# Side-chain recognition between a minibinder and a DUF4864 protein

The target was a DUF4864 domain-containing protein from Rhodobacterales.

Target sequence: MTRILALMTALMLFATPAGAQSREIEGVIADQFEKFRADDFAGAFDHASPMIQGIFGSAENFGMMVRNGYPMVHRPKVFRFLDLKDAAPEMQQIVEVEDMDGRSFLLRYDMIETENGWKINGVQILPPPDVAA

Its site combined a largely nonpolar helical surface, including I52, I55, F56, M64 and M65, with a loop bearing Y70 and strands carrying the charged residues E90, R103 and D110. The binder was a helical protein of 85 residues.

Starting binder sequence: DEDLLEQFKKLNNRFDGGPAIFFFFIMMLQDKYKKVKDKNPKEAKKIKKQIKELKKVFKKQAKEYEDDDFYKELFKKQFKEIDEQ

Predicted complex (target, then binder):
């Protein structure tokens, strides 16, 4: 009884700022996916970093890029969060996405923390898992 | 205006530099060319050269993906849209 309670307490103590950070990063990416599914490009663009916003200049330009370069991000059927890696000064969130045709993709989201919360500073389409290196 | 190529370089490190970023900047330069071609020939000539340079790199990069069915279909749609603008 006491050792089980201590274990549960230790787990709660290890629920550190890193756990809160992971939830915030996942929340940003998940909300952007929901915005894309609804064609709310203004809402999706709000999650982009200041550098990305400055270069694209508008939600319409950003939306054009996403629709034509990242169709699996524009219309994700299912997504799941995998590894979160420290790549200071950024964090890299790996996301597995299935598109509406059932194709799977691995995406790397480059995340930066700003005064206005976590923002997406880049998205790379990774090669599929190594099957014959 | 001066910074489109520099803006391209910044984004190329942040997104898959093949389909999304080349397509975006070619489309943006083509739109800019249309707006200035009859009003500012010197600027139009500069933009036309930038479009030619980006198309050359984009076609070279697209060849690296020609065995990937997803990218092959994606580039086909992108080149079609570029040609139709």
């Amino acid at each position: 009884m006491t050792r089980i309670l201590a274990l549960m307490t230790a787990l709660m103590l290890f629920a550190t700022p890193a756990g809160a950070q992971s939830r915030e990063i996942e929340g940003v990416i998940a909300d952007q996916f929901e915005k894309f599914r609804a064609d709310d490009f203004a809402g999706a663009f709000d999650h982009a970093s200041p550098m990305i916003q400055g270069i694209f200049g508008s939600a319409e330009n950003f939306g054009m890029m996403v629709r034509n370069g990242y169709p699996m991000v524009h219309r994700p059927k299912v997504f799941r969060f995998l590894d979160l890696k420290d790549a200071a000064p950024e964090m890299q969130q790996i996301v597995e996405v299935e598109d509406m045709d059932g194709r799977s993709f691995l995406l790397r989201y480059d995340m930066i923390e700003t005064e206005n919360g976590w923002k997406i500073n880049g998205v790379q389409i990774l090669p599929p898992p190594d099957v014959a290196a | 205006d001066e910074d489109l190529l520099e803006q391209f370089k910044k984004l190329n490190n942040r997104f898959d530099g093949g389909p999304a970023i080349f397509f975006f900047f070619i489309m943006m330069l083509q739109d800019k060319y249309k707006k200035v071609k009859d009003k500012n020939p010197k600027e139009a000539k500069k933009i036309k050269k930038q479009i030619k340079e980006l198309k050359k790199v984009f076609k070279k990069q697209a060849k690296e993906y020609e065995d990937d069915d997803f990218y092959k279909e994606l580039f086909k749609k992108q080149f079609k849209e570029i040609d139709e603008q």

All structures and effects on binding described here are a model's predictions, presumably reasonable, and none was measured. Each mutant carried one binder edit, made on the best design so far and compared with it.

1. E53I, in helix 3, improved predicted binding and was kept. Neither glutamate nor isoleucine held a steady contact with the target, although binder R14 gained packing against target I52. Any benefit was probably indirect, perhaps through the binder's own fold.

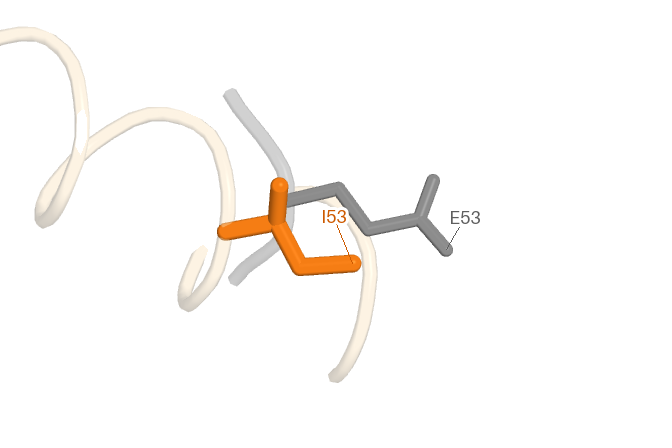
E53I, with no target residue near enough to draw; close-ups show the old side chain in gray, the new one in orange and target residues in blue. Here and below, any dashes link polar atoms that lie close in one sampled model; the description keeps to bonds found in a majority of the models.

2. F70W, in helix 4, was predicted to bind more weakly. Phenylalanine had packed against target P71, M72, R103 and F105, whereas tryptophan lay against target I125, P127 and P128. The salt bridge from binder D68 to target R103 also disappeared. The larger ring apparently did not fit the original patch.

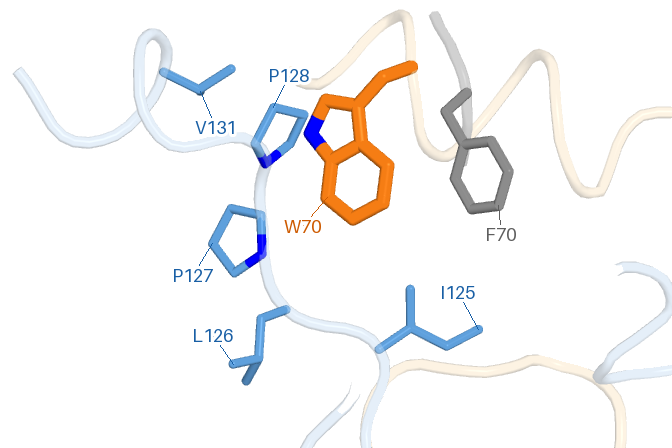
F70W near target I125, P127 and P128, with the old binder overlaid on the new pose.

3. M27I, in helix 2, reduced predicted binding. Methionine had only grazed target M64, and isoleucine packed against it, so the contacts did not explain the loss. Branching at the β-carbon may have suited this helical position less well than a flexible chain.

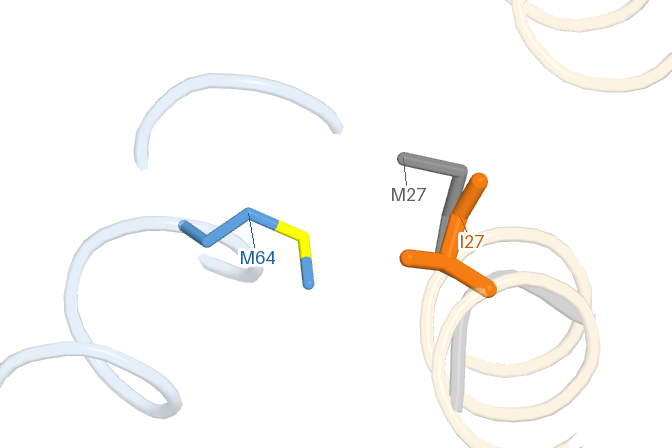
M27I beside target M64.

4. F70M was far inferior by the score. The model could no longer place the binder with confidence, so no new contacts could be assigned. Methionine preserved nonpolar character, which suggested that target P71, M72, R103 and F105 also called for the flat, rigid shape of a phenyl ring.

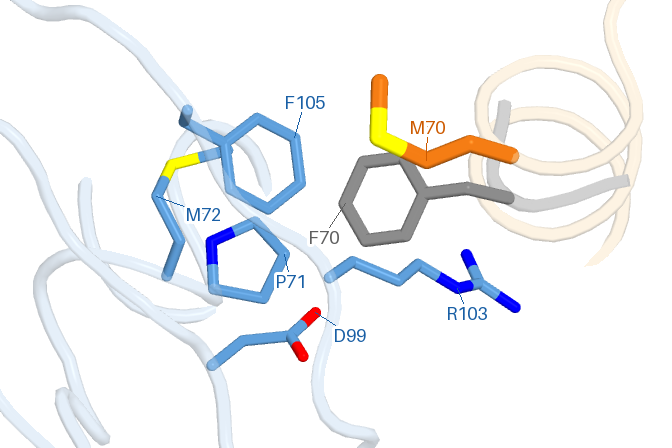
F70M with target P71, M72, R103 and F105.

5. Q7D, in helix 1, was expected to be a stronger binder and joined E53I in the best design so far. Both residues packed against target I55, and binder R14 lost its contact with target I52. The contacts offered no clear reason for the gain.

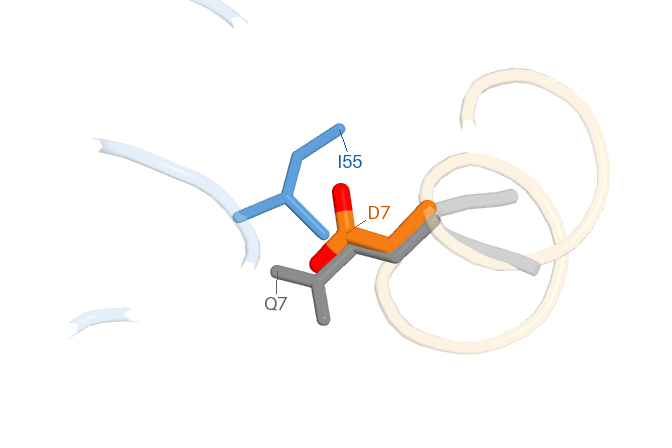
Q7D beside target I55.

6. With R14A, at the end of helix 1, predicted binding fell sharply. Arginine had formed salt bridges with target E90 and D110 while packing against target M51, N121 and G122. Alanine retained only the hydrogen bond between its backbone and that of target V123, and binder F15 and D16 each lost a contact. Both the charge and the reach of arginine probably mattered.

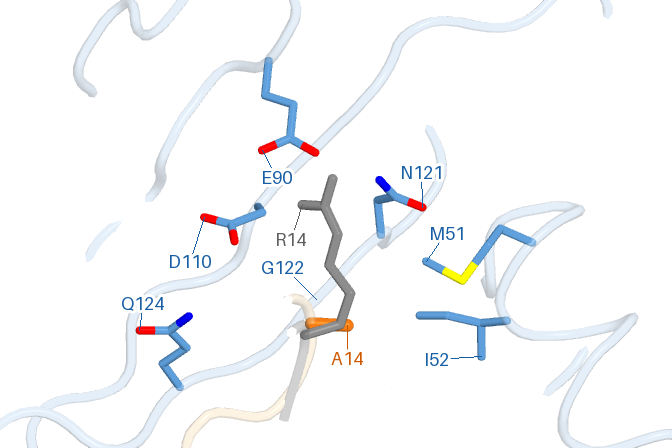
R14A among target M51, E90, D110, N121 and G122.

7. M27G was predicted to bind much more weakly. Glycine gave up methionine's packing against target M64, which binder F24 also ceased to touch, and contacts with target M51 and P71 were lost elsewhere. Besides removing nonpolar surface, glycine may have loosened helix 2.

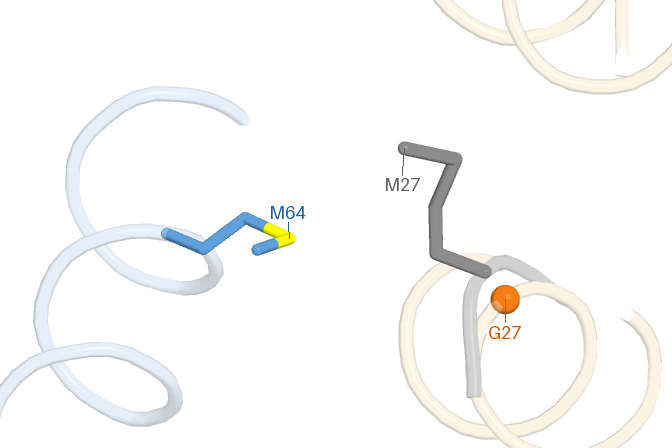
M27G beside target M64.

8. L11V, in helix 1, gave an expected weaker binder. Valine touched target I55 and F56, just as leucine had. Its shorter, β-branched side chain may have fitted this nonpolar patch less snugly or supported the helix less well.

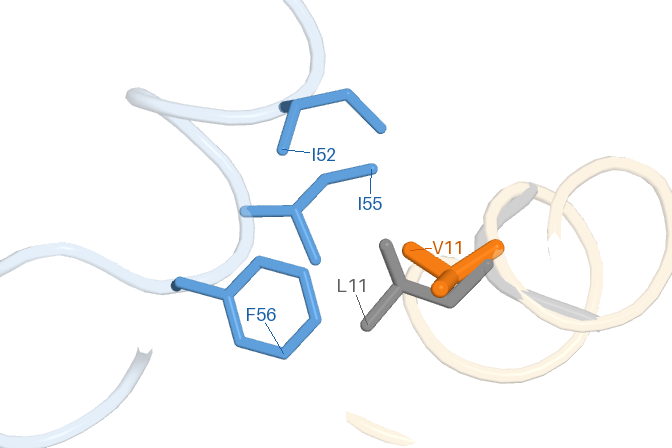
L11V facing target I52, I55 and F56.

9. N13D, in helix 1, left predicted binding essentially unchanged and was not adopted. Both residues hydrogen-bonded to target Q124 through their backbone, a contact that presumably depended little on side-chain charge.

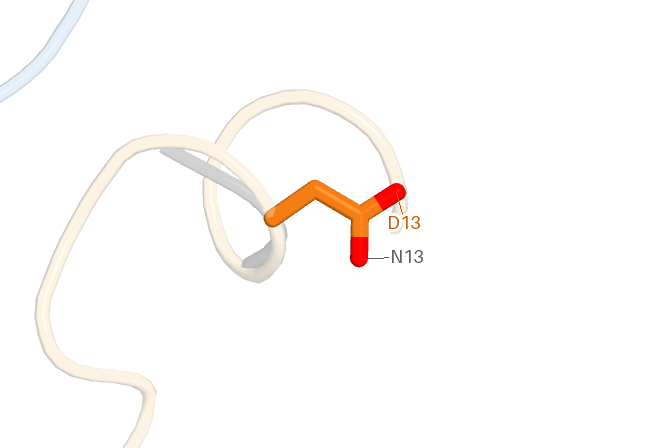
N13D, with no target residue close enough to be drawn.

10. D16G, in the loop after helix 1, was predicted to bind more tightly and was carried forward with E53I+Q7D. The aspartate's backbone had hydrogen-bonded to target Y70. That of glycine bonded instead to target Q124 and to the backbone of target I125, while binder R14 regained target I52. Glycine can adopt backbone angles unfavorable to other residues, which probably let the loop pair more fully with the target strand.

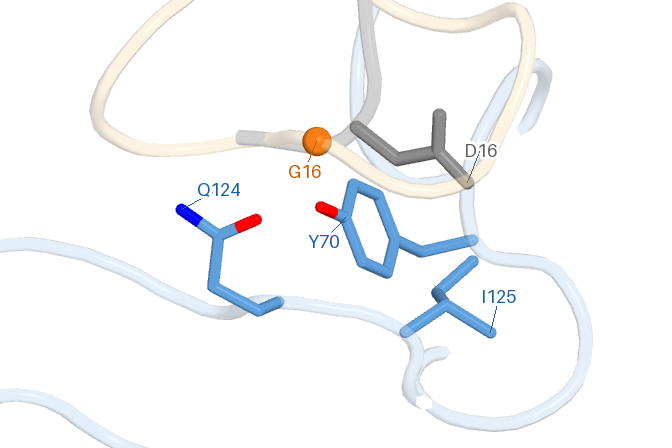
D16G with target Y70, Q124 and I125.

11. D68E, in the loop before helix 4, was inferior by the score. Aspartate had formed a salt bridge with target R103, but glutamate made no lasting target contact. The charge was the same, so the extra methylene probably misplaced the carboxylate or left it too mobile.

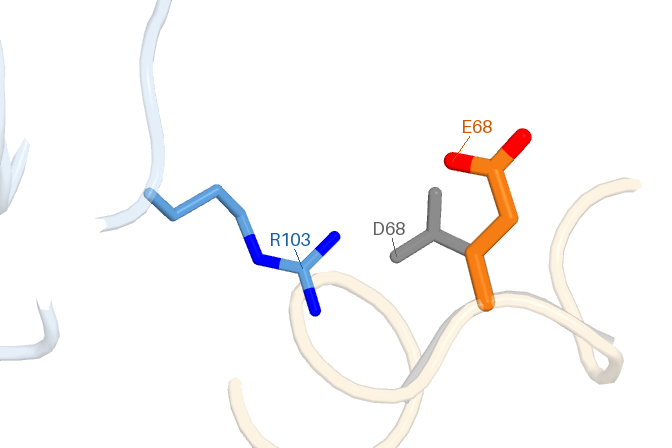
D68E near target R103.

12. For K72R, in helix 4, predicted binding stayed about the same, and lysine was retained. Neither side chain steadily engaged the target, consistent with a position indifferent to this exchange of positive residues.

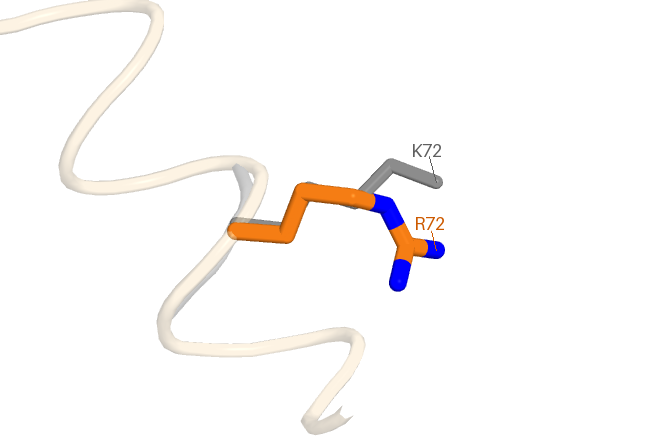
K72R, with no target residue within drawing range.

13. F70N greatly reduced predicted binding. Asparagine still touched target R103 and F105 and hydrogen-bonded to the backbone of target S104, but it lost target P71 and M72. In the shifted pose, new contacts formed with target P127 and P128, while binder F23 and M27 left target M64 and the bridge from binder D68 broke. A small polar group seemed a poor substitute for the ring's broad packing.

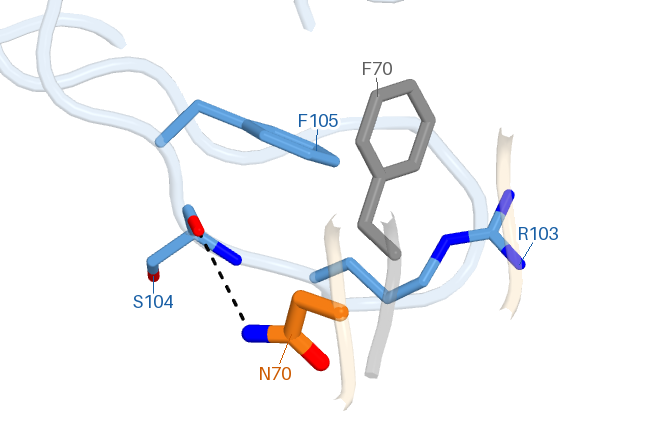
F70N with target R103, S104 and F105, the old binder superimposed on the new pose.

14. M27K was expected to be a far weaker binder. Lysine packed against target M64 as methionine had, although the bridge from binder D68 to target R103 was lost. A charge may have been costly beside this nonpolar surface. Taken with isoleucine and glycine, the result suggested a preference for a long, unbranched, uncharged side chain.

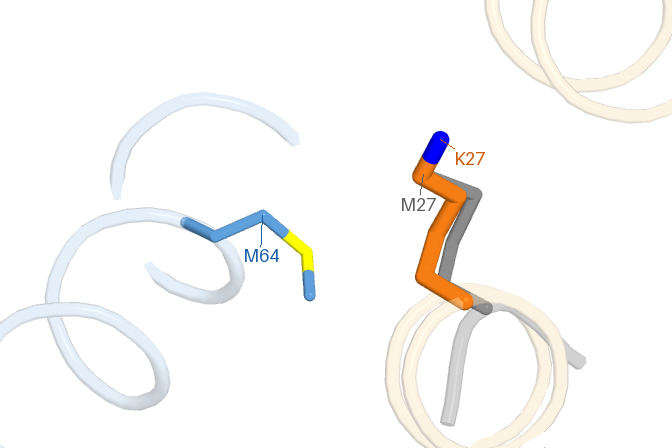
M27K beside target M64.

15. L11F scored about level with the best design so far and was set aside. The ring kept leucine's contact with target F56 but exchanged target I55 for M65. Binder P19 gained packing against target Y70 and I125, while binder D7, R14 and F15 each lost a packing contact. The gains and losses may have canceled.

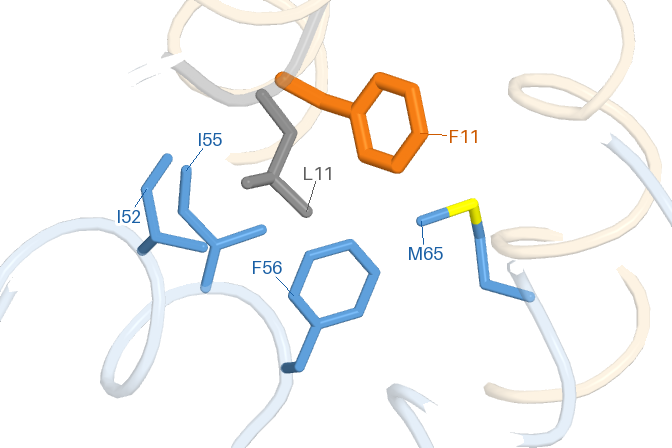
L11F among target I52, I55, F56 and M65.

16. A20V, in helix 2, was predicted to bind far more weakly. Alanine had nestled against target M65, G69 and Y70, and valine kept only the last two. Binder F23 also lost target M64, and the salt bridge to target R103 disappeared. Two added methyl groups probably crowded a point of close approach.

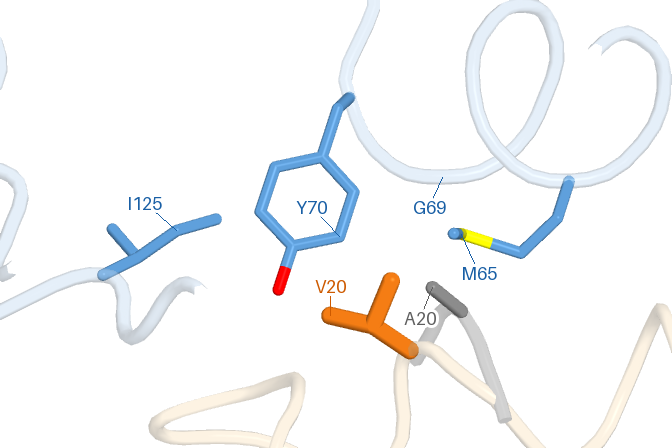
A20V against target M65, G69 and Y70.

17. L11I lowered predicted binding steeply. Unlike leucine, isoleucine touched target I55 without reaching F56, and binder D7, G16 and A20 each lost a contact. Since valine had also fared poorly and phenylalanine had been tolerated, β-branching seemed a likelier liability than size.

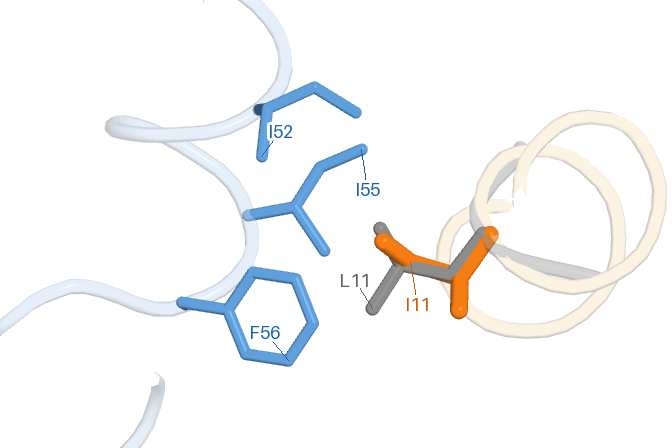
L11I facing target I52, I55 and F56.

18. F15Y, in the loop after helix 1, made little difference to predicted binding and was not kept. Tyrosine preserved all of phenylalanine's packing against target I52, F56, M65, Y70, G122 and V123, and its backbone added a hydrogen bond to target Y70. The shared ring appeared to do the work, with the hydroxyl merely accommodated.

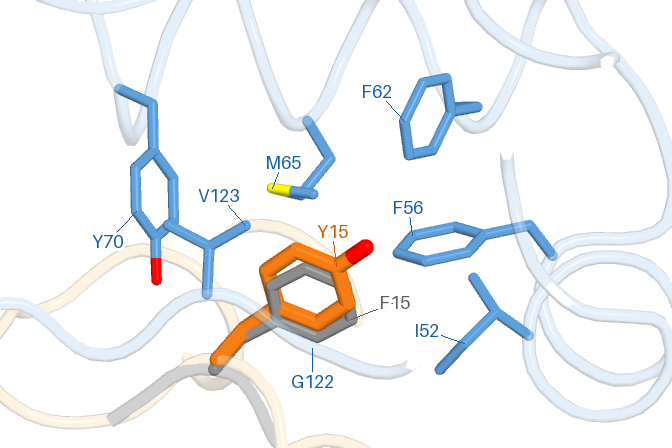
F15Y surrounded by target I52, F56, M65, Y70, G122 and V123.

19. R14S proved far inferior by the score. Serine kept the backbone pairing with target V123 and hydrogen-bonded to the backbone of target N121, but arginine's packing and both salt bridges were gone. Binder G16 also lost its bonds to target Q124 and I125. As with alanine, a short side chain apparently could not secure this part of the interface.

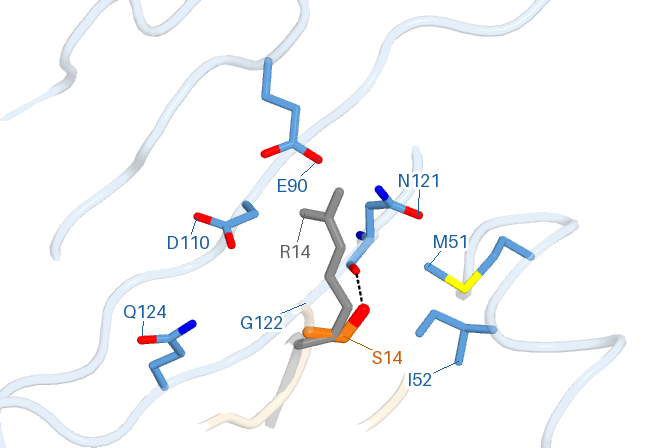
R14S among target M51, E90, D110, N121 and G122.

The best design overall was mutant 10, carrying E53I+Q7D+D16G. It had a confidently modelled interface and was predicted to bind much more tightly than the starting design.

Final binder sequence: DEDLLEDFKKLNNRFGGGPAIFFFFIMMLQDKYKKVKDKNPKEAKKIKKQIKILKKVFKKQAKEYEDDDFYKELFKKQFKEIDEQ

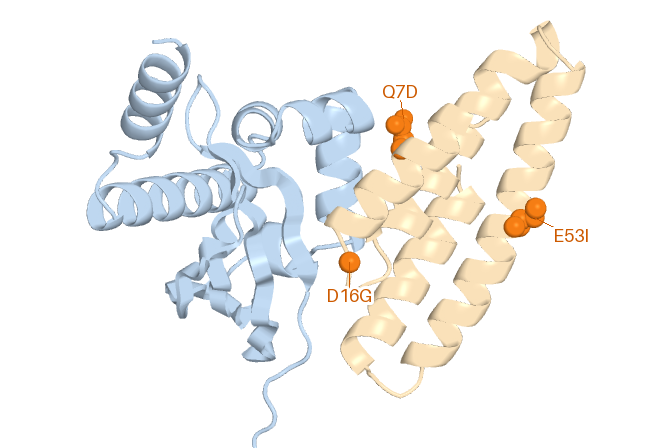
The final complex, with the target in pale blue, the binder in pale orange and side chains that differ from the start as orange spheres.

Along the target's strands, the predictions favored arginine at binder position 14, bridging target E90 and D110, and glycine at binder position 16, pairing with target Q124 and I125. Between them, binder position 15 accepted phenylalanine or tyrosine in a broad nonpolar pocket. Against the target's helices, they favored leucine or phenylalanine at binder position 11, a small alanine at 20 and methionine at 27; binder F23 and F24 also packed there but were not varied. At the patch around target P71 and R103, they favored phenylalanine at binder position 70 and aspartate at 68. Binder D7 and I53 helped for reasons the contacts left unclear.

The changes to avoid, on these predictions, were short side chains at binder position 14, β-branching at 11, 20 or 27, glycine or lysine at 27, a longer acid at 68, and tryptophan, methionine or asparagine at 70.